Scientist: The target is a putative PIN domain from Thermodesulfovibrio, possibly one domain of a longer protein. What surface does the binder cover?

Colleague: A greasy patch built from helices and strand edges, rimmed by polar and charged side chains and by loops. A good binder has to fill the grease and satisfy the rim. Every structure and every verdict on binding here comes from computer models, not from experiments, so real binding is unknown.

Scientist: Here are the two chains. The binder is a 63-residue miniprotein with two helices joined by a loop.
Target sequence: MNENFYLLDTSFIVAFLSSKDVHHKRALELFVQTEGIFASNFLVFQETVTVICRRAREQNMLSSNLFRIINDFFNTIMIINEIPPREEILKIMENSQFLLSFTDASLIYYSGKLKAEILTFDNNLLSIK
Starting binder: MSREELIEYYREALRQVEEDAEFVREHPGDFWGEDPEEAEEVLRRLQRSFRRHLRRLLRVEAA

Scientist: The first change is L46M, in the binder's helix 2. What does Leu46 touch?

Colleague: That can't be said, because the model doesn't place the starting design reliably. The change is predicted to boost binding strongly, and Met46 is carried forward. Met46 now sits against the target's Phe16, Phe31, Phe73 and Thr76. A likely reason is that a long, flexible, nonpolar side chain suits this mostly aromatic pocket.

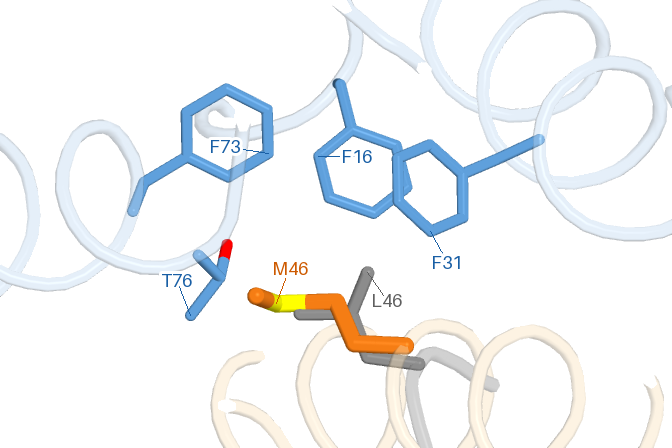
Close-up of L46M with the target's Phe16, Phe31, Phe73 and Thr76; the old side chain is gray, the new one orange and the target's residues blue. Throughout, dashed lines are the polar contacts of just the one model drawn; the discussion ignores those that don't recur across predictions.

Scientist: Next, a triple mutant: Q16H in helix 1, E34R in the loop and R56K in helix 2.

Colleague: Gln16 hydrogen-bonds to the target's Asp72 and touches Thr76. Glu34 hydrogen-bonds to Ser19, both side chain and backbone, and lies against Ser18. Arg56 forms a salt bridge with Glu3. Together the changes are expected to reduce affinity severely, so they are dropped. The mutant has no dependable pose, so new contacts can't be read. Losing Glu34's bonds to the serines may contribute, but the three effects can't be separated.

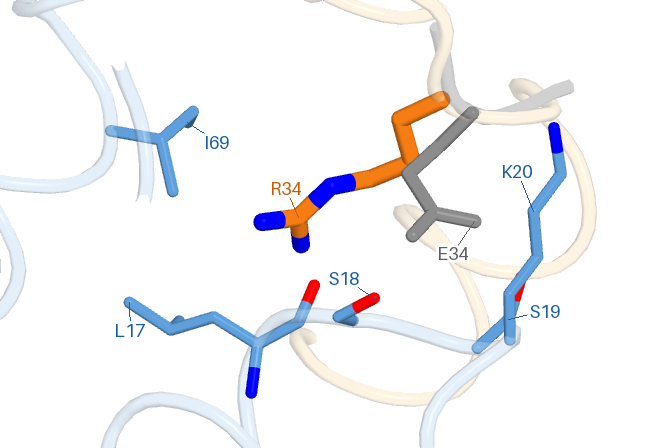
Close-up of E34R, laid onto the earlier design's pose, near the target's Leu17, Ser18, Ser19, Lys20 and Ile69.

Scientist: What about H27R alone, in the loop?

Colleague: His27 has no steady contact with the target. Even so, the modelled interface deteriorates, and His27 stays. Arg27 makes no steady contact either. Its neighbors shift: Asp30 loses a hydrogen bond to the target's Asn65, while Trp32 leaves Ser18 and Ile52 and gains a hydrogen bond to the backbone of Leu17. Perhaps the bulkier, charged side chain disturbs the loop.

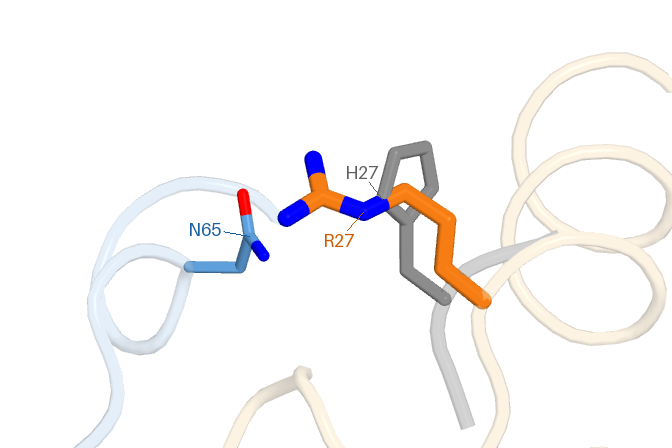
Close-up of H27R with the target's Asn65.

Scientist: Now Y10A and E19R in helix 1, with E38G in helix 2.

Colleague: Tyr10 only grazes the target's Gly36 and Ile37, and Glu19 lightly meets Arg68. Glu38 does more, with a hydrogen bond to Ser19. This mutant is predicted to destabilize the complex, and none of it is kept. Ala10 and Gly38 touch nothing steadily, Arg19 still only brushes Arg68, and Asp30 again loses its bond to Asn65. The missing Glu38 bond is a plausible factor, though not an isolated one.

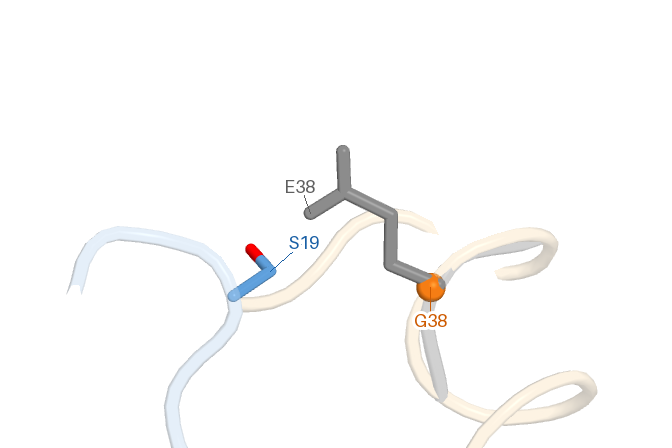
Close-up of E38G with the target's Ser19.

Scientist: And A13H, E38Y and H53Y together?

Colleague: In helix 1, Ala13 rests on the target's Thr76. In helix 2, Glu38 bonds to Ser19, and His53 hydrogen-bonds to the backbone of Gly36. Predicted binding is sharply reduced, so all three are rejected. With no trustworthy pose for the mutant, the contacts can't explain why. One guess is that the added bulk fits poorly, but at which position is unclear.

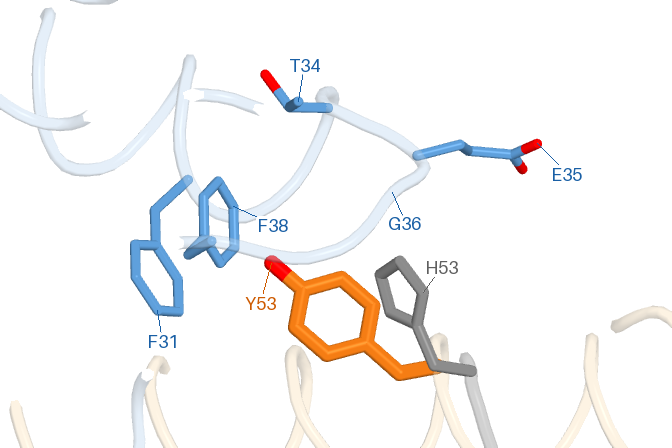
Close-up of H53Y, laid onto the earlier design's pose, near the target's Phe31, Thr34, Glu35, Gly36 and Phe38.

Scientist: Next come Y10L, E34S and R56H.

Colleague: Tyr10 has its light touch on Gly36 and Ile37, Glu34 its bonds to Ser19, and Arg56 its salt bridge with Glu3. The trio is expected to diminish binding severely, and the best design so far stands. Ser34 just reaches Ser19, while Leu10 and His56 hold nothing steadily. Shorter, uncharged Ser34 probably can't replace Glu34, but the lost salt bridge could matter as much.

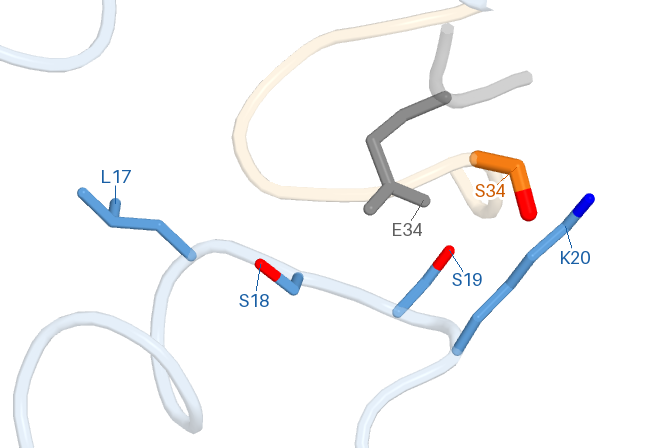
Close-up of E34S with the target's Leu17, Ser18, Ser19 and Lys20.

Scientist: Take H53N by itself.

Colleague: His53 hydrogen-bonds to the backbone of the target's Gly36. Predicted binding is essentially unchanged, and His53 is retained. Asn53 makes only slight contact with Glu35 and Gly36, which suggests that the histidine's bond adds little here.

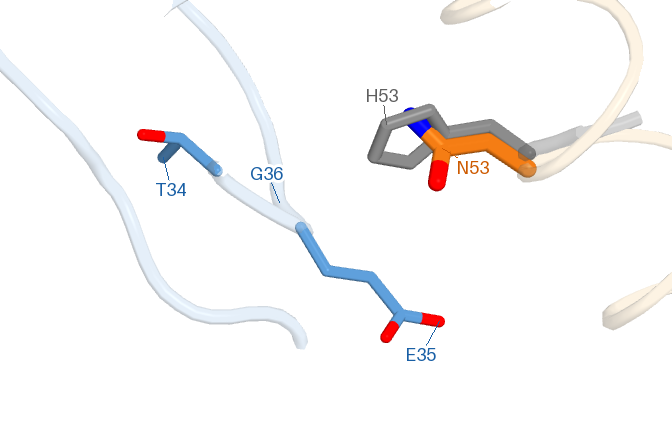
Close-up of H53N with the target's Thr34, Glu35 and Gly36.

Scientist: And E19Q, also alone?

Colleague: Glu19 sits loosely beside the target's Arg68. The change leaves the modelled interface about where it was, so Glu19 remains. Gln19 keeps the same loose contact. The negative charge seems to count for little at this distance.

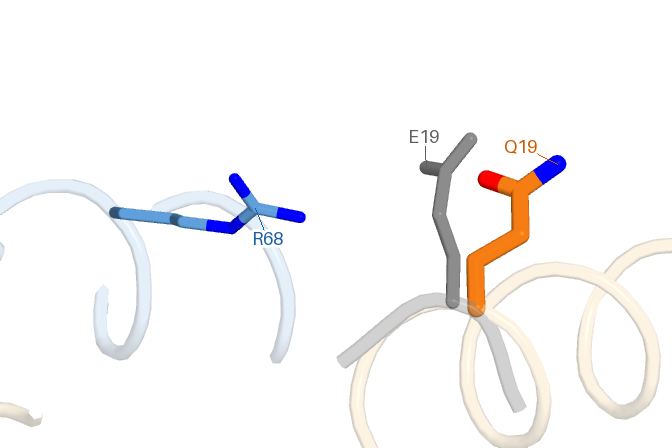
Close-up of E19Q with the target's Arg68.

Scientist: Then D20T in helix 1, D35M in the loop and R45V in helix 2.

Colleague: Asp20 has a salt bridge with the target's Arg68 but also lies near Asp72, a like charge. Asp35 touches nothing steadily. Arg45 hydrogen-bonds to the backbone of Leu28 and lies along Leu28 and Val32. With all three changes the modelled interface improves, and they join Met46 in the best design so far. Thr20 hydrogen-bonds to Asp72, Met35 stays without contact, and Val45 meets Phe16, Leu28, Phe31 and Val32. Gln16 also gains a bond to Asn75. Relief of the like charges and a greasier residue 45 are both reasonable explanations, but the credit is shared.

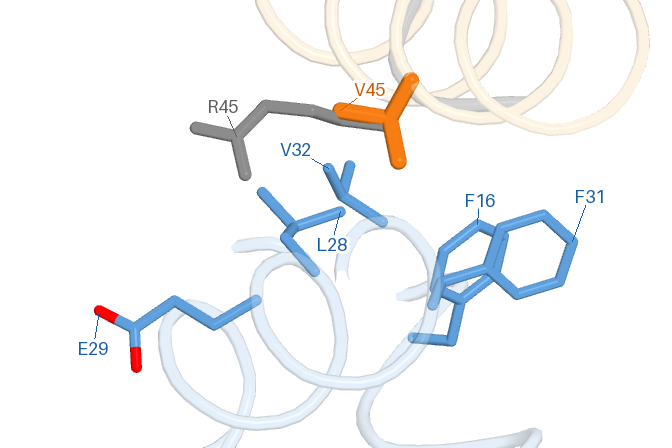
Close-up of R45V with the target's Phe16, Leu28, Glu29, Phe31 and Val32.

Scientist: On that new background, what does F50Y do?

Colleague: Phe50, in helix 2, lies against the target's Phe31 and Thr76. The change is predicted to weaken the complex, so Phe50 stays. Yet Tyr50 keeps both contacts and adds hydrogen bonds to Thr76, side chain and backbone. The contacts alone don't explain the loss. Possibly the cost of burying a polar hydroxyl outweighs those bonds.

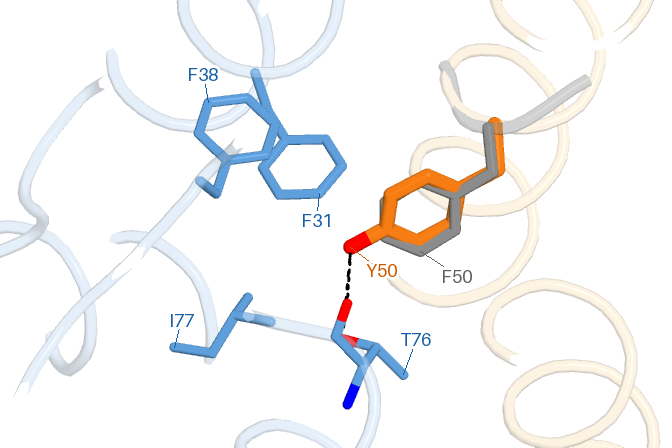
Close-up of F50Y with the target's Phe31, Phe38, Thr76 and Ile77.

Scientist: Three in helix 1: L6V, Q16R and F23L.

Colleague: Leu6 touches the target's Glu3 and Ile37. Gln16 hydrogen-bonds to Asp72 and Asn75, and Phe23 covers Asn65, Arg68 and Ile69. This mutant is expected to lose a great deal of affinity and is set aside. Val6 keeps only Ile37, Arg16 only Asn75, and Leu23 only Arg68. Smaller nonpolar side chains probably cover less surface, and Gln16's bonds are gone too; the shares can't be divided.

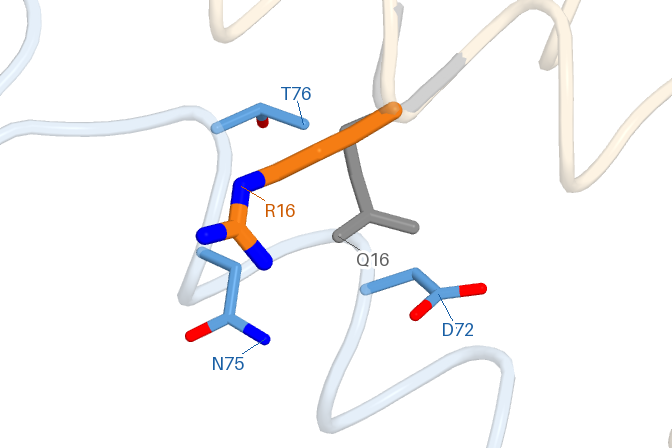
Close-up of Q16R with the target's Asp72, Asn75 and Thr76.

Scientist: And L6R, Y9H and Y10F?

Colleague: Leu6 contacts Glu3 and Ile37. Tyr9 hydrogen-bonds to the backbone of Thr76 and covers Ile77 and Met78, while Tyr10 hydrogen-bonds to the backbone of Gly36. Predicted binding holds level, and the best design so far is not replaced. Arg6 forms a salt bridge with Glu3, but Arg56 loses its own. His9 keeps Ile77 and Met78 without the hydrogen bond, and Phe10 trades its bond for contact with Ile37. Gains and losses may simply cancel.

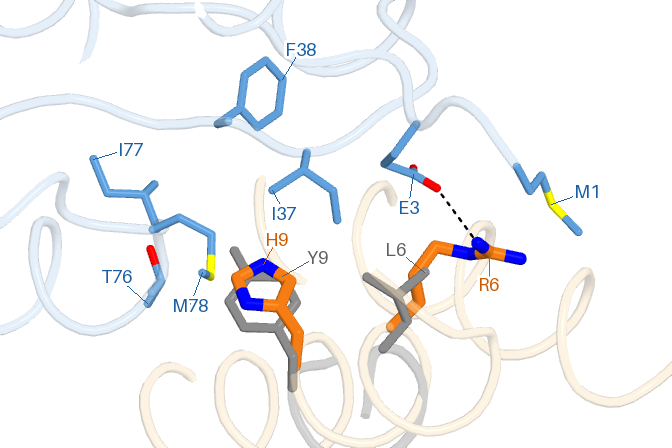
Close-up of Y9H and L6R with the target's Met1, Glu3, Ile37, Phe38, Thr76, Ile77 and Met78.

Scientist: H53N again, now on the improved background?

Colleague: His53 still hydrogen-bonds to the backbone of Gly36 and rests against that residue. Once more there is no real change in predicted affinity, and His53 stays. Asn53 keeps the hydrogen bond, which fits the even result: either polar side chain can serve here.

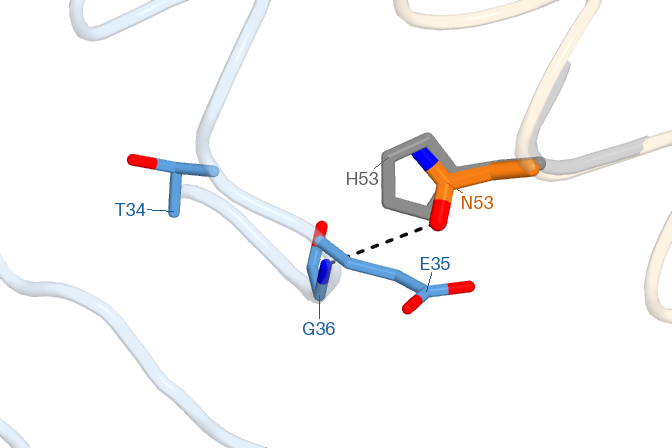
Close-up of H53N on the newer background, with the target's Thr34, Glu35 and Gly36.

Scientist: Now Q16Y, M46T and R52K.

Colleague: Gln16 bonds to Asp72 and Asn75, and Met46 fills its pocket of Phe16, Phe31, Phe73 and Thr76. Arg52 hydrogen-bonds to the backbone of Val32 and Thr34 and pairs with Glu35. The trio is predicted to destabilize the complex badly and is discarded. Tyr16 touches only Asn75, Thr46 only Phe31, and Lys52 keeps just the salt bridge. Thr46 is shorter and more polar than methionine, a likely part of the damage, but all three positions lose contacts.

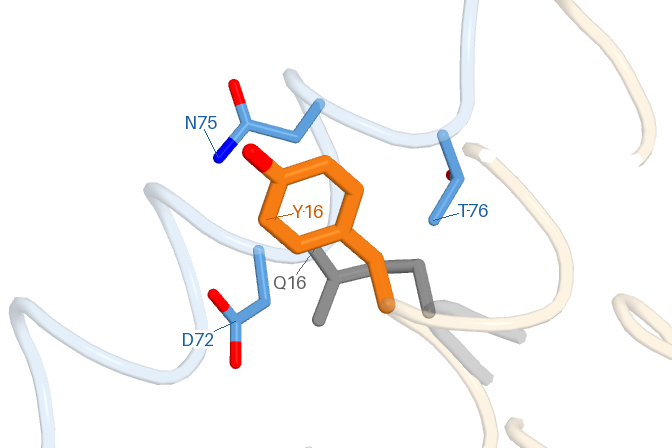
Close-up of Q16Y with the target's Asp72, Asn75 and Thr76.

Scientist: And M1Y, Y9M and T20R?

Colleague: Met1, at the start of the chain, touches the target's Met78. Tyr9 covers Thr76, Ile77 and Met78, and Thr20 hydrogen-bonds to Asp72. The modelled interface deteriorates greatly, so these go no further. Tyr1 and Met9 both touch Met78, with Tyr9's hydrogen bond gone. Arg20 pairs with Asp72 but crowds Arg68, and Gln16 loses its bonds to Asp72 and Asn75. Repulsion between the two arginines may contribute.

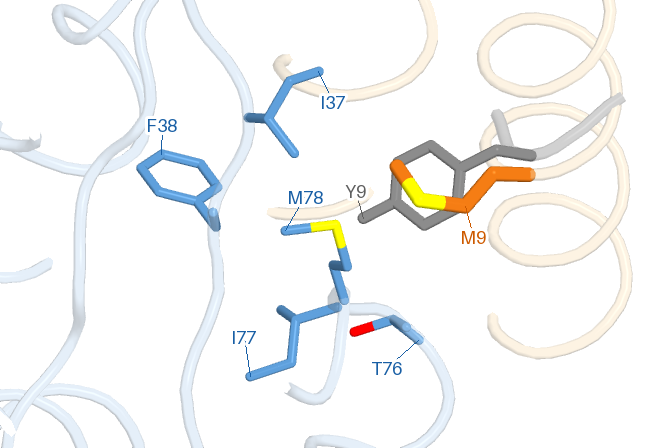
Close-up of Y9M with the target's Ile37, Phe38, Thr76, Ile77 and Met78.

Scientist: What of P28K, alone in the loop?

Colleague: Pro28 has no steady contact with the target. Predicted binding stays practically the same, and Pro28 is kept. Lys28 also makes no steady contact, so a neutral result is unsurprising.

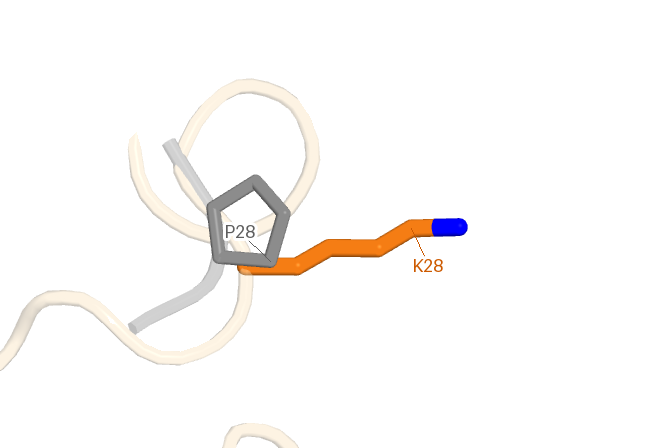
Close-up of P28K, with no target residue near enough to be drawn.

Scientist: Which design comes out best overall?

Colleague: The one carrying L46M, D20T, D35M and R45V, predicted to bind far better than the start.
Best design: MSREELIEYYREALRQVEETAEFVREHPGDFWGEMPEEAEEVLRVMQRSFRRHLRRLLRVEAA

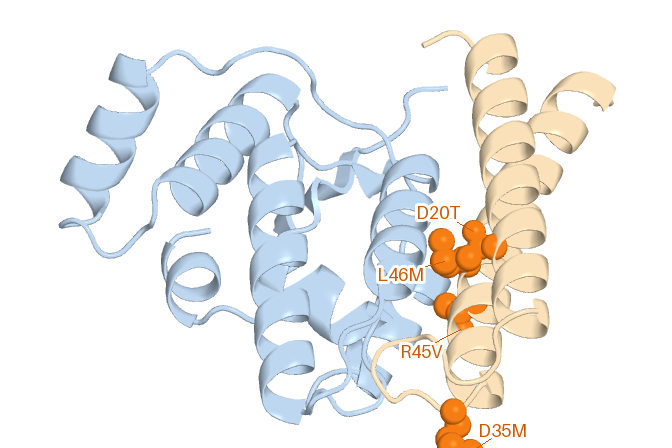
The whole final complex, target pale blue and binder pale orange, with the side chains that differ from the start as orange spheres.

Scientist: So what does this target want from a binder?

Colleague: The predictions favor a greasy center on helix 2. Met46 has the clearest support, since it brings a large gain alone. Val45 suits the neighboring nonpolar surface, though it arrived with two other changes. Phe50 should stay phenylalanine, as an added hydroxyl costs affinity even while making bonds. On helix 1, Phe23 offers broad nonpolar cover, but its only replacement was tested in a group.

Around the rim, they favor polar side chains matched to their partners. Gln16 and Thr20 serve Asp72. His, Arg and Tyr at 16, and Arg at 20, all appear in much weaker mutants, always with other changes. Glu34 and Glu38 suit the serine loop, and Arg52 suits Glu35 and the nearby backbone, with the same caveat. Position 53 accepts His or Asn, and position 19 accepts Glu or Gln. A positive charge facing Glu3 seems useful, and it may come from position 56 or 6.

What to avoid is polarity in the greasy center, like charges beside Asp72 or Arg68, and the assumption that one more hydrogen bond always helps. Loop residues without contacts need care too: P28K is neutral, but H27R is not.